The surface that this minibinder covers lies on a calcineurin-like phosphoesterase domain-containing protein from Bacteroidota. It is made up of largely hydrophobic β-strands, the helical segments beside them, and loops bearing glycine, histidine and tyrosine.

Target sequence: MENVLSDASPNIKWKLVVGHHPMYTGGSRTEGYDTKAIRNSLKPLLDKYKVDAYINGHEHSLQHIKPAGVTHHFISGAASERTAVKLIPDARMVASTYGFMLFSVTANHMLVQTIDYNGQIIYSSNIAK

Starting binder: MKSIIVKTLDGAPVVLLLPVEEPVVLAFPGEPSDDGDDDIPTFAFASPEEARREALRRLRRLR

A model of the two together, with the target as the first chain:
Amino acid sequence: MENVLSDASPNIKWKLVVGHHPMYTGGSRTEGYDTKAIRNSLKPLLDKYKVDAYINGHEHSLQHIKPAGVTHHFISGAASERTAVKLIPDARMVASTYGFMLFSVTANHMLVQTIDYNGQIIYSSNIAK
Amino acid sequence: MKSIIVKTLDGAPVVLLLPVEEPVVLAFPGEPSDDGDDDIPTFAFASPEEARREALRRLRRLR
């Protein structure tokens, strides 16, 4: 993974990482072993290579969390189940609803839309470069 | 246009490097690995409308 992240090609505009386990969450896994393990092992790499977003599931909710650093954290795990979630520090959106996330990416903008089961946009965030 | 398919089986992280050549639409429609399933998000969409339509179809099938 680090060899791929270290690619300095000037035409690479956005770096995203897709994983299973959250590093930050307002759900029941906030202090989970796997949450801490992935944060300890992977967050240093995300910070070193200025990864723009980390997207994951496992937690059955929809969340956008932005801790210190450049990386935006998104949880899109509420496809088949949904569980309780609360606002935590650095959370920009948490929702316990069936839905998914759509990333419309251009050279200068990454528009992230959280869309529910009815097809309604319930949250939108534009990440600019 | 470059198509990217993401596979997160076994929980291993996957890196996506997006060039600036053309807009790309990515959809994350579900919980691909909780059940040991190969439910893989598809990232090869010609338009946001196609991506949204496919993601909604997958979401509604999981319920």

At the outset, the binder's second strand pairs with the target backbone between Lys13 and Val18, and its third strand with the backbone between Met101 and Val105. Its helix lies across target Phe100 and Tyr117. Every structure and binding outcome here comes from computation, and none from experiment. Each step applies substitutions to the incumbent, the best design so far, and is judged against it.

## Step 1: Leu17Trp/Pro23Ile

In this binder, Leu17Trp/Pro23Ile is predicted to reduce binding. Binder Leu17 originally rests against target Val4, Asp7, Ile12 and Lys15, and the loop residue Pro23 against target Thr106. The variant cannot be placed reliably, so its contacts are unknown. A bulky indole or a loosened loop could be responsible, and the starting design remains the incumbent.

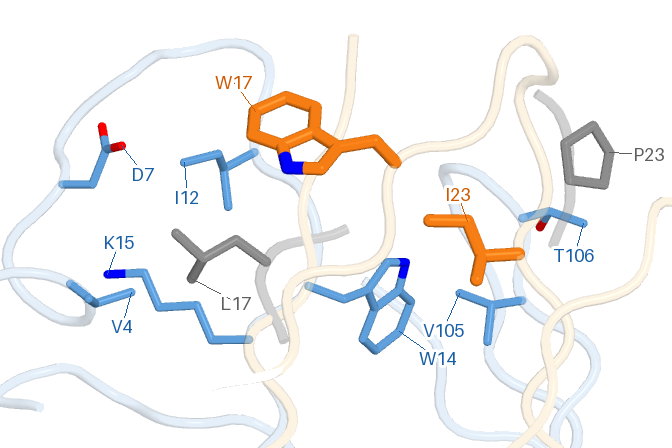
Leu17Trp/Pro23Ile is laid onto the earlier pose near target Ile12, Lys15 and Thr106, with old side chains gray, new ones orange and target residues blue. Here and below, any dashes link polar atoms that lie close in one sampled model; the discussion ignores those that don't recur across predictions.

## Step 2: Glu21Ala/Leu62Lys

The Glu21Ala/Leu62Lys variant is expected to bind the target worse. Binder Glu21, in a loop, has no lasting target contact, whereas Leu62 in the helix covers target Ala79 and Ser80. Lysine may suit that small patch poorly, but the variant's placement is too uncertain to tell. Neither substitution is kept.

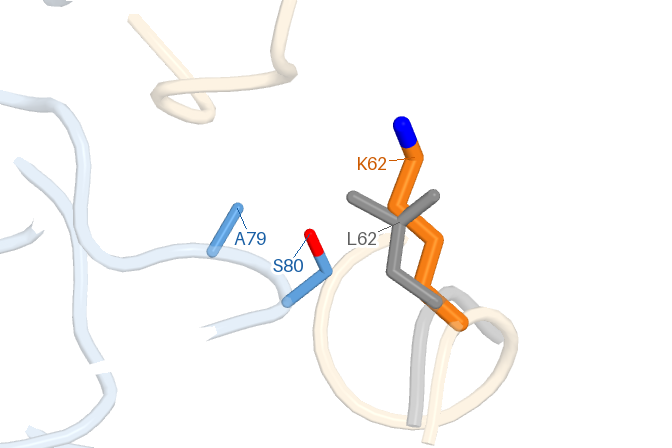
Leu62Lys is shown beside target Ala79 and Ser80.

## Step 3: Pro13Met/Pro29Ile

If Pro13Met/Pro29Ile is introduced, the predicted verdict for binding is a large improvement. Both binder prolines only graze the target. Met13, in the second strand, now reaches target Met1, Ile38 and Leu42, while the loop residue Ile29 settles against target Phe100. Fuller hydrophobic burial probably explains the gain, although the credit cannot be divided. Both substitutions are carried forward.

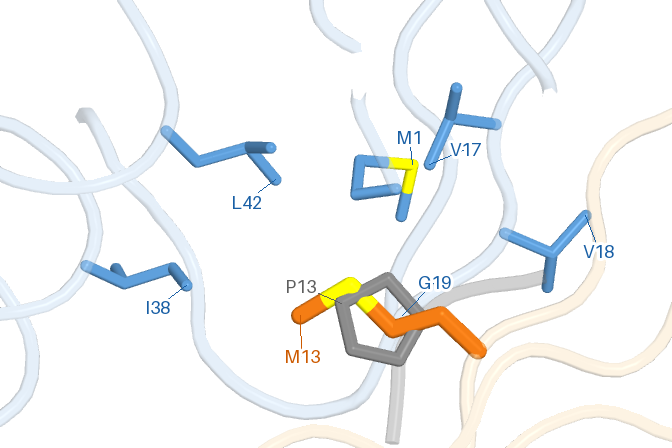
Pro13Met is shown with target Met1, Val17, Ile38 and Leu42.

## Step 4: Ile4Met/Val14Met/Val15Tyr

Here, Ile4Met/Val14Met/Val15Tyr reduces predicted binding. Position 4, in the binder's first strand, lets go of target Val4. In the second strand, Met14 keeps its backbone hydrogen bond to target Val18 and adds packing there, while Tyr15 trades target Leu5 for Val17. Poorer coverage of the target's N-terminal helix may outweigh the additions. The incumbent stands.

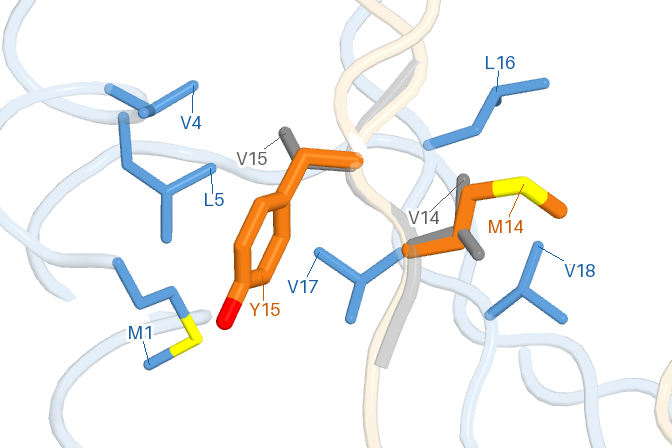
Val15Tyr and Val14Met appear with target Met1, Val4, Leu5, Val17 and Val18.

## Step 5: Phe28His/Ile29Gln/Asp39Glu

As modelled, the Phe28His/Ile29Gln/Asp39Glu variant binds the target far worse. Phe28, in the binder's third strand, sits among target Val18, Ile55 and Phe103. Histidine preserves the backbone hydrogen bonds but loses Val18 and Phe103. Binder Gln29 still meets target Phe100, and position 39 stays uninvolved. Placing polar groups on hydrophobic surface is the likely cost, and all three substitutions are dropped.

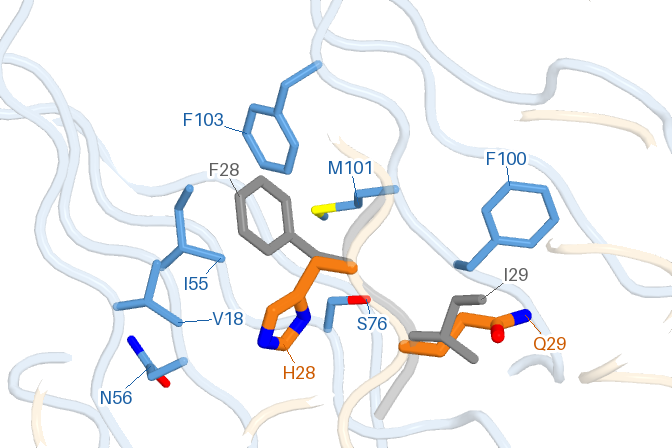
Phe28His and Ile29Gln appear with target Val18, Ile55, Phe100 and Phe103.

## Step 6: Leu17Asp/Gly30Glu

With Leu17Asp/Gly30Glu, the computed verdict is a large impairment of binding. Binder Asp17 gives up the leucine's packing against target Ile12 and Lys15, and the binder shifts. The loop residue Glu30 exchanges glycine's backbone bond to target Ser76 for hydrogen bonds to His60 and the His58 backbone. Lost hydrophobic contact is a plausible cause, though this pair alone cannot establish it. The incumbent is unchanged.

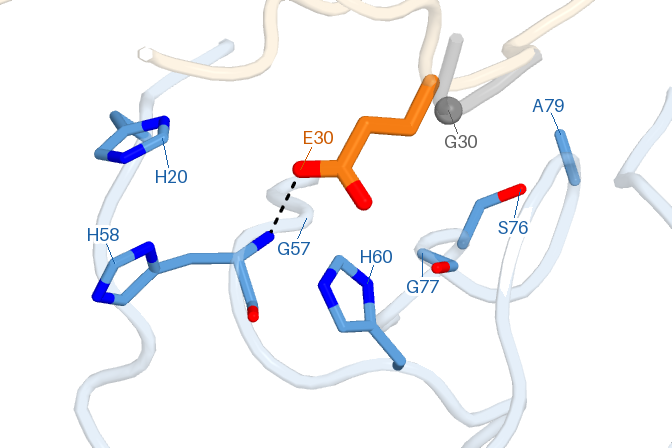
Gly30Glu is shown with target Gly57, His58, His60 and Ser76.

## Step 7: Leu17Asp/Arg63Gln

In this binder, Leu17Asp/Arg63Gln is predicted to reduce binding sharply. Binder Asp17 again disengages and the pose moves. At the binder's C-terminus, Gln63 replaces a hydrogen bond to target Tyr98 with one to the Ala79 backbone. Suspicion falls on the recurring aspartate, whose short, charged side chain cannot cover target Ile12 as leucine does. The variant is set aside.

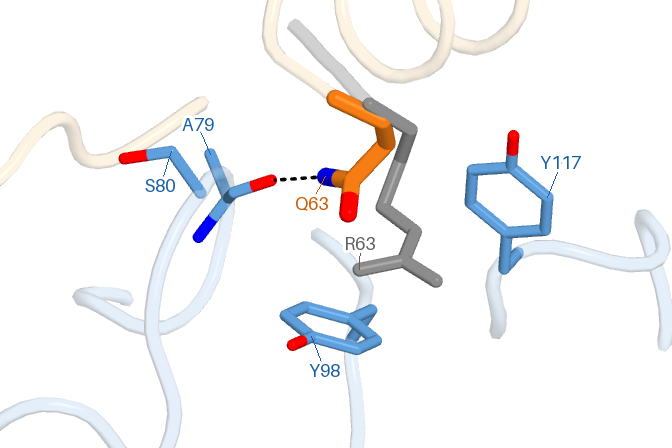
Arg63Gln is shown with target Ala79, Tyr98 and Tyr117.

## Step 8: Pro19Arg/Ala55Thr

The Pro19Arg/Ala55Thr variant is expected to bind the target better. Where the binder's loop proline only brushes the surface, Arg19 lies against target Asn11. Thr55, in the helix, retains alanine's contact with target Phe100, and binder Ile29 gains target Ala79. The longer reach of either new side chain could contribute. Both join the incumbent.

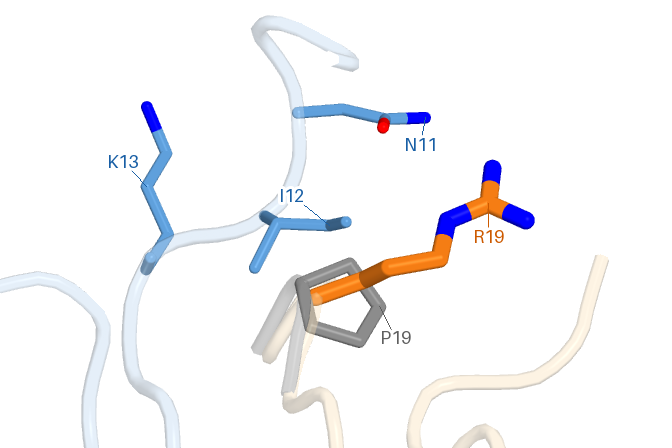
Pro19Arg is shown beside target Asn11, Ile12 and Lys13.

## Step 9: Leu18Tyr/Pro32Leu

If Leu18Tyr/Pro32Leu is introduced, the prediction is severely impaired binding. Binder Leu18 pairs with the backbone of target Lys13 and Trp14 and nestles among Trp14, Leu16 and Val105. Tyrosine forfeits all of this and moves to target Asn11 and Ile12. In the binder's fourth strand, Leu32 exchanges target Ser80 for His60 and Glu81.

Target Val18 now pairs with binder Met13 instead of Val14. This suggests that the strand slips out of register because the larger ring does not fit. Neither substitution is retained.

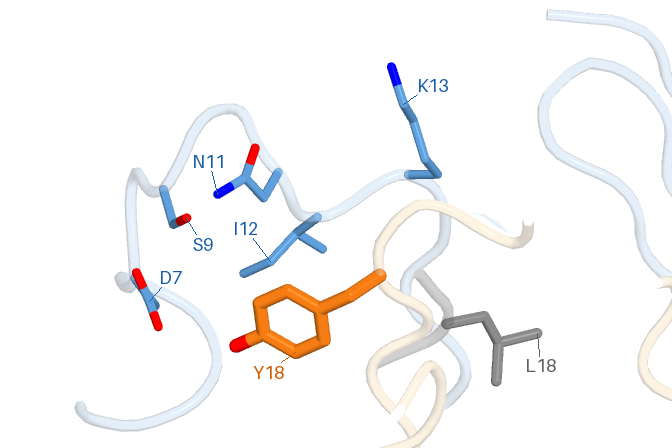
Leu18Tyr appears near target Asn11, Ile12 and Lys13, with the old binder laid onto the new pose.

## Step 10: Leu56Ile/Leu59Lys

Here, Leu56Ile/Leu59Lys greatly reduces computed binding. Both leucines project from the binder's helix onto target Phe100 and Tyr117. The β-branched Ile56 makes no persistent contact, and Lys59 keeps only target Tyr117. Uncovering this aromatic patch and bringing a charge to it probably account for the loss. The incumbent keeps both leucines.

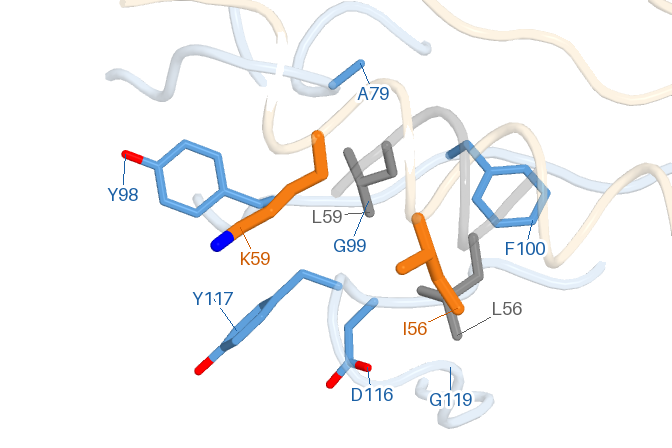
Leu59Lys and Leu56Ile appear with target Ala79, Phe100, Tyr117 and Gly119.

## Step 11: Gly30Glu/Arg63Gln

As modelled, the Gly30Glu/Arg63Gln variant binds the target better. Binder Glu30 gives up the backbone bond to target Ser76, lies along Gly57 and Gly77, and hydrogen-bonds to His60 and the His58 backbone. Binder Gln63 leaves target Tyr117, stays on Tyr98 and bonds to the Ala79 backbone. A carboxylate and an amide plausibly suit the exposed polar groups of these loops.

Both are carried forward. Their success together points to Leu17Asp as the liability in steps 6 and 7, although the incumbent has changed in between.

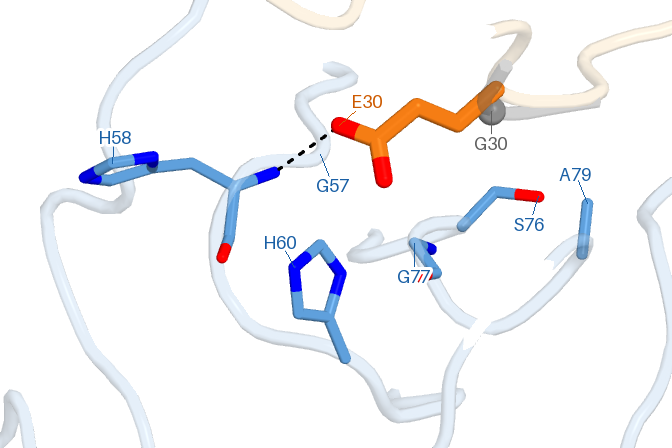
Gly30Glu is shown with target Gly57, His58, His60 and Gly77.

## Step 12: Leu16Met/Asp38Glu

With Leu16Met/Asp38Glu, the predicted verdict for binding is essentially no change. Binder Met16 maintains strand pairing with target Leu16 but loses the side-chain packing. Glu38, in the binder's fifth strand, adds a hydrogen bond to target His60 while approaching the like charge of Glu81. These effects may cancel, and the incumbent stays.

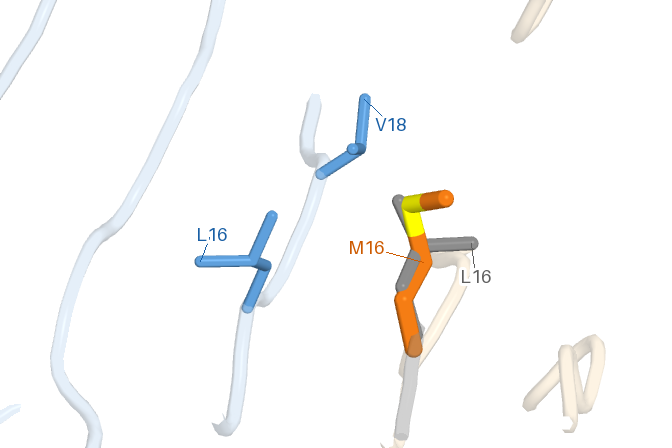
Binder Leu16Met is shown opposite target Leu16 and Val18.

## Step 13: Met13Pro/Glu30Gly

In this binder, Met13Pro/Glu30Gly is predicted to reduce binding. Both substitutions restore starting residues. Binder Pro13 keeps target Met1 and Val17 but loses Gly19 and Leu42. Binder Gly30 makes backbone bonds to target Ser76 and Ala79 in place of the bonds to His58 and His60. The longer side chains appear useful, at least as a pair, and remain in the incumbent.

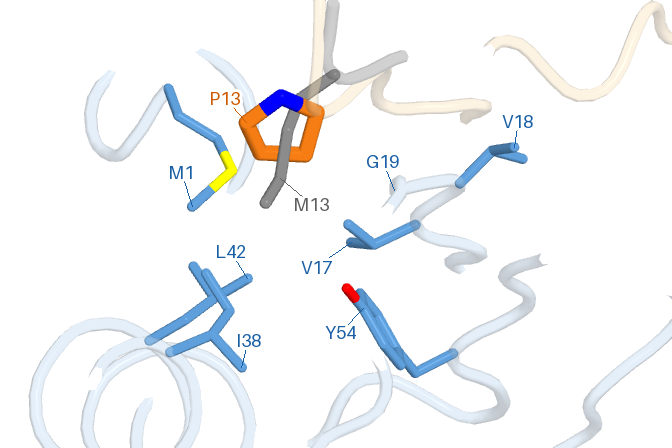
Met13Pro is shown with target Met1, Val17, Gly19 and Leu42.

## Step 14: Lys7His/Val20Pro/Asp39Arg

The Lys7His/Val20Pro/Asp39Arg variant is expected to bind the target better. Binder Pro20 keeps target Thr106 and trades Val105 and Ala107 for Lys13 and Trp14, while its neighbor Arg19 gains target Ile12. In the binder's first strand, His7 meets target Val4 as lysine does, and binder position 39 still has no regular partner. Proline may stiffen the loop in a favorable shape, but its contribution is not isolated. All three are adopted.

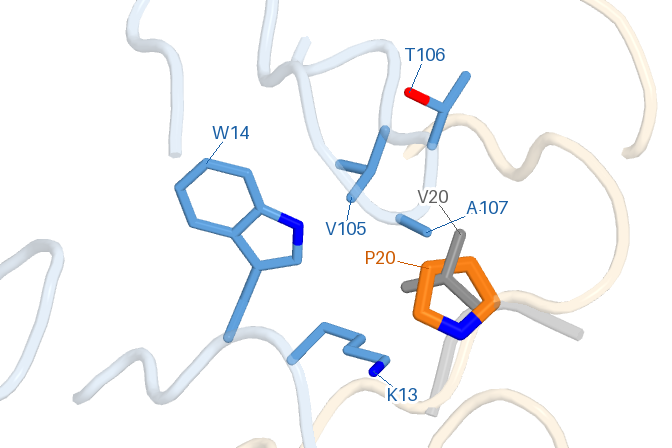
Val20Pro is shown with target Lys13, Trp14, Val105, Thr106 and Ala107.

## Step 15: Ala12Glu/Arg19Lys

If Ala12Glu/Arg19Lys is introduced, the computed verdict is little change in binding. Position 12, in the binder's second strand, loses only a glancing contact with target Val18. Binder Lys19 preserves the positive charge and the contact with target Asn11, though not with Ile12. Both positions seem peripheral enough to absorb these changes. The incumbent is retained.

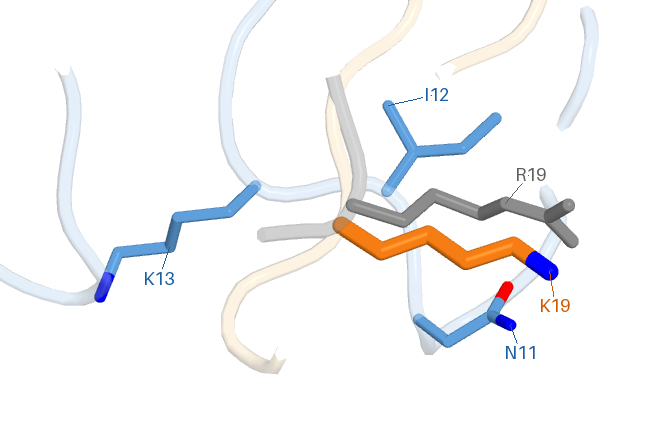
Arg19Lys is shown beside target Asn11, Ile12 and Lys13.

## Step 16: Leu18Thr/Leu59Ala

Here, Leu18Thr/Leu59Ala does not appreciably alter predicted binding. Unlike tyrosine, binder Thr18 preserves the strand pairing. It loses target Leu16 but still touches Trp14 and Val105, and adds a hydrogen bond to the Trp14 backbone. In the helix, Ala59 retains only target Phe100. The new bond may offset lost packing, but the contacts do not fully explain this tolerance. Neither substitution is taken up.

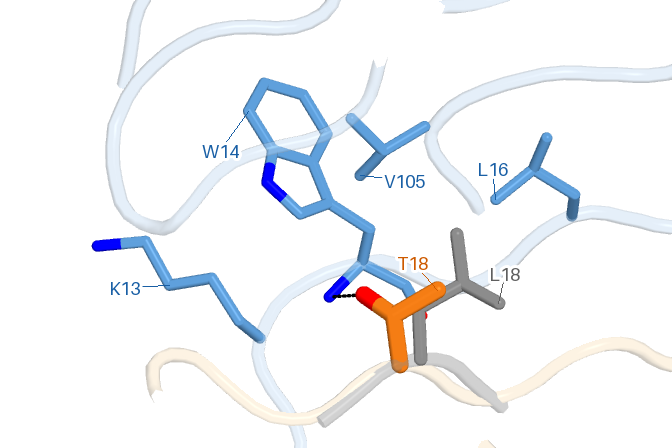
Leu18Thr is shown with target Lys13, Trp14, Leu16 and Val105.

## Step 17: Leu9Val/Leu56Met

As modelled, the Leu9Val/Leu56Met variant binds the target about the same. Val9, in the binder's first strand, still touches target Met1. Binder Met56 reproduces leucine's contacts with target Phe100, Tyr117 and Gly119, presumably because a flexible nonpolar chain can fill the same space. The incumbent holds.

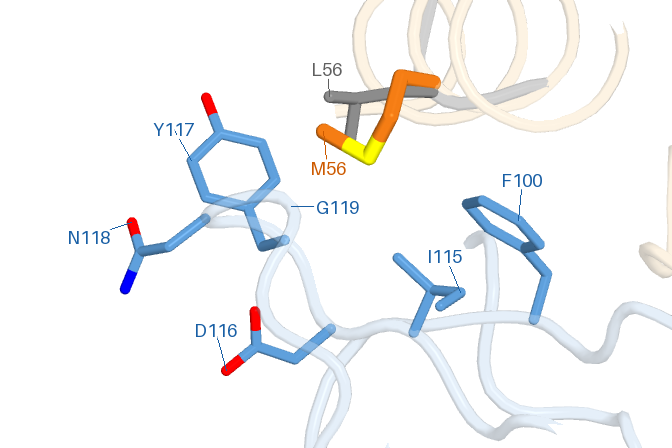
Leu56Met is shown with target Phe100, Tyr117 and Gly119.

## Step 18: Val24Ala/Leu56Lys

With Val24Ala/Leu56Lys, the predicted verdict is a large impairment of binding. Ala24, in the binder's third strand, keeps the backbone bond to target Val105. Binder Lys56 leaves target Phe100 and only skims Tyr117, Asn118 and Gly119. Since the similarly flexible methionine is tolerated, charge is the likely difficulty, though a cost from Val24Ala cannot be excluded. Both are discarded.

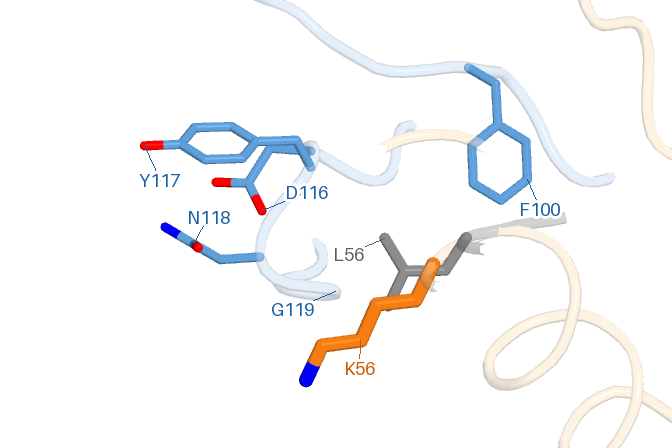
Leu56Lys is shown with target Phe100, Tyr117, Asn118 and Gly119.

## Step 19: Leu18Ile/Leu26Gly

In this binder, Leu18Ile/Leu26Gly is predicted to reduce binding. Binder Ile18 keeps leucine's partners, and Gly26 still pairs with target Phe103, so the contacts at these positions do not explain the decline. Glycine's flexibility may destabilize the binder's third strand. The incumbent stands.

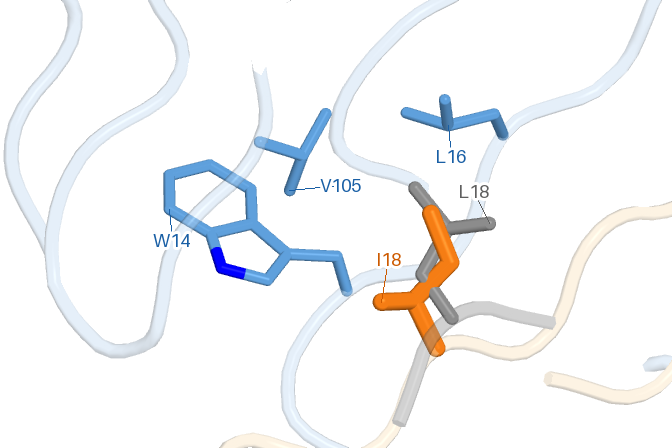
Leu18Ile is shown with target Trp14, Leu16 and Val105.

## The resulting design

The best design overall is the incumbent from step 14. It carries Lys7His, Pro13Met, Pro19Arg, Val20Pro, Pro29Ile, Gly30Glu, Asp39Arg, Ala55Thr and Arg63Gln. Its interface is modelled with confidence, and it is predicted to bind far better than the starting design.

Final binder: MKSIIVHTLDGAMVVLLLRPEEPVVLAFIEEPSDDGDDRIPTFAFASPEEARRETLRRLRRLQ

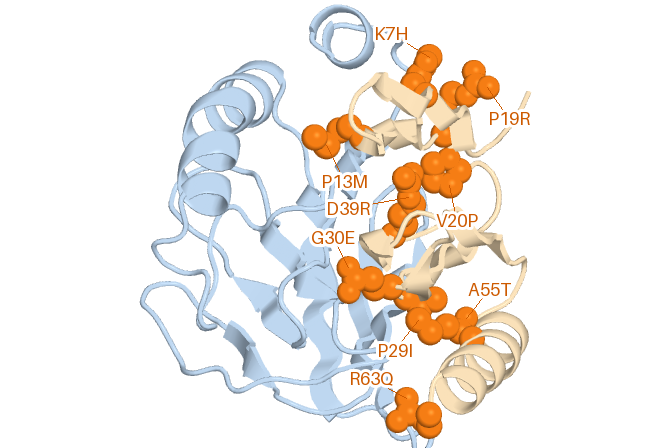
The final complex shows the target in pale blue and the binder in pale orange, with side chains that differ from the start as orange spheres.

## What the target wants

The predictions favor a binder whose second and third strands pair in register with the target, with nonpolar side chains covering the surface alongside. Binder Phe28 suits the cluster of target Val18, Ile55 and Phe103, and binder Leu17 suits target Ile12 and Lys15. Binder position 18 calls for a modest side chain beside target Trp14, such as leucine or threonine. Binder Met13 and Ile29, favored as a pair, extend this coverage to target Leu42 and Phe100.

On the binder's helix, position 56 does best with leucine or methionine against target Phe100 and Tyr117, while position 59 appears to accept alanine as well as leucine. Polar side chains are favored where the target's loops offer hydrogen bonds, as with binder Glu30 at target His58 and His60, together with binder Gln63 at target Ala79.

The predictions argue against charge at binder positions 17, 56 and possibly 59, polar replacements at 28 and 29, and large aromatic rings at 17 and 18. More tentatively, they disfavor isoleucine at 56 and glycine at 26. Because every substitution is tested alongside others, each of these preferences remains an inference.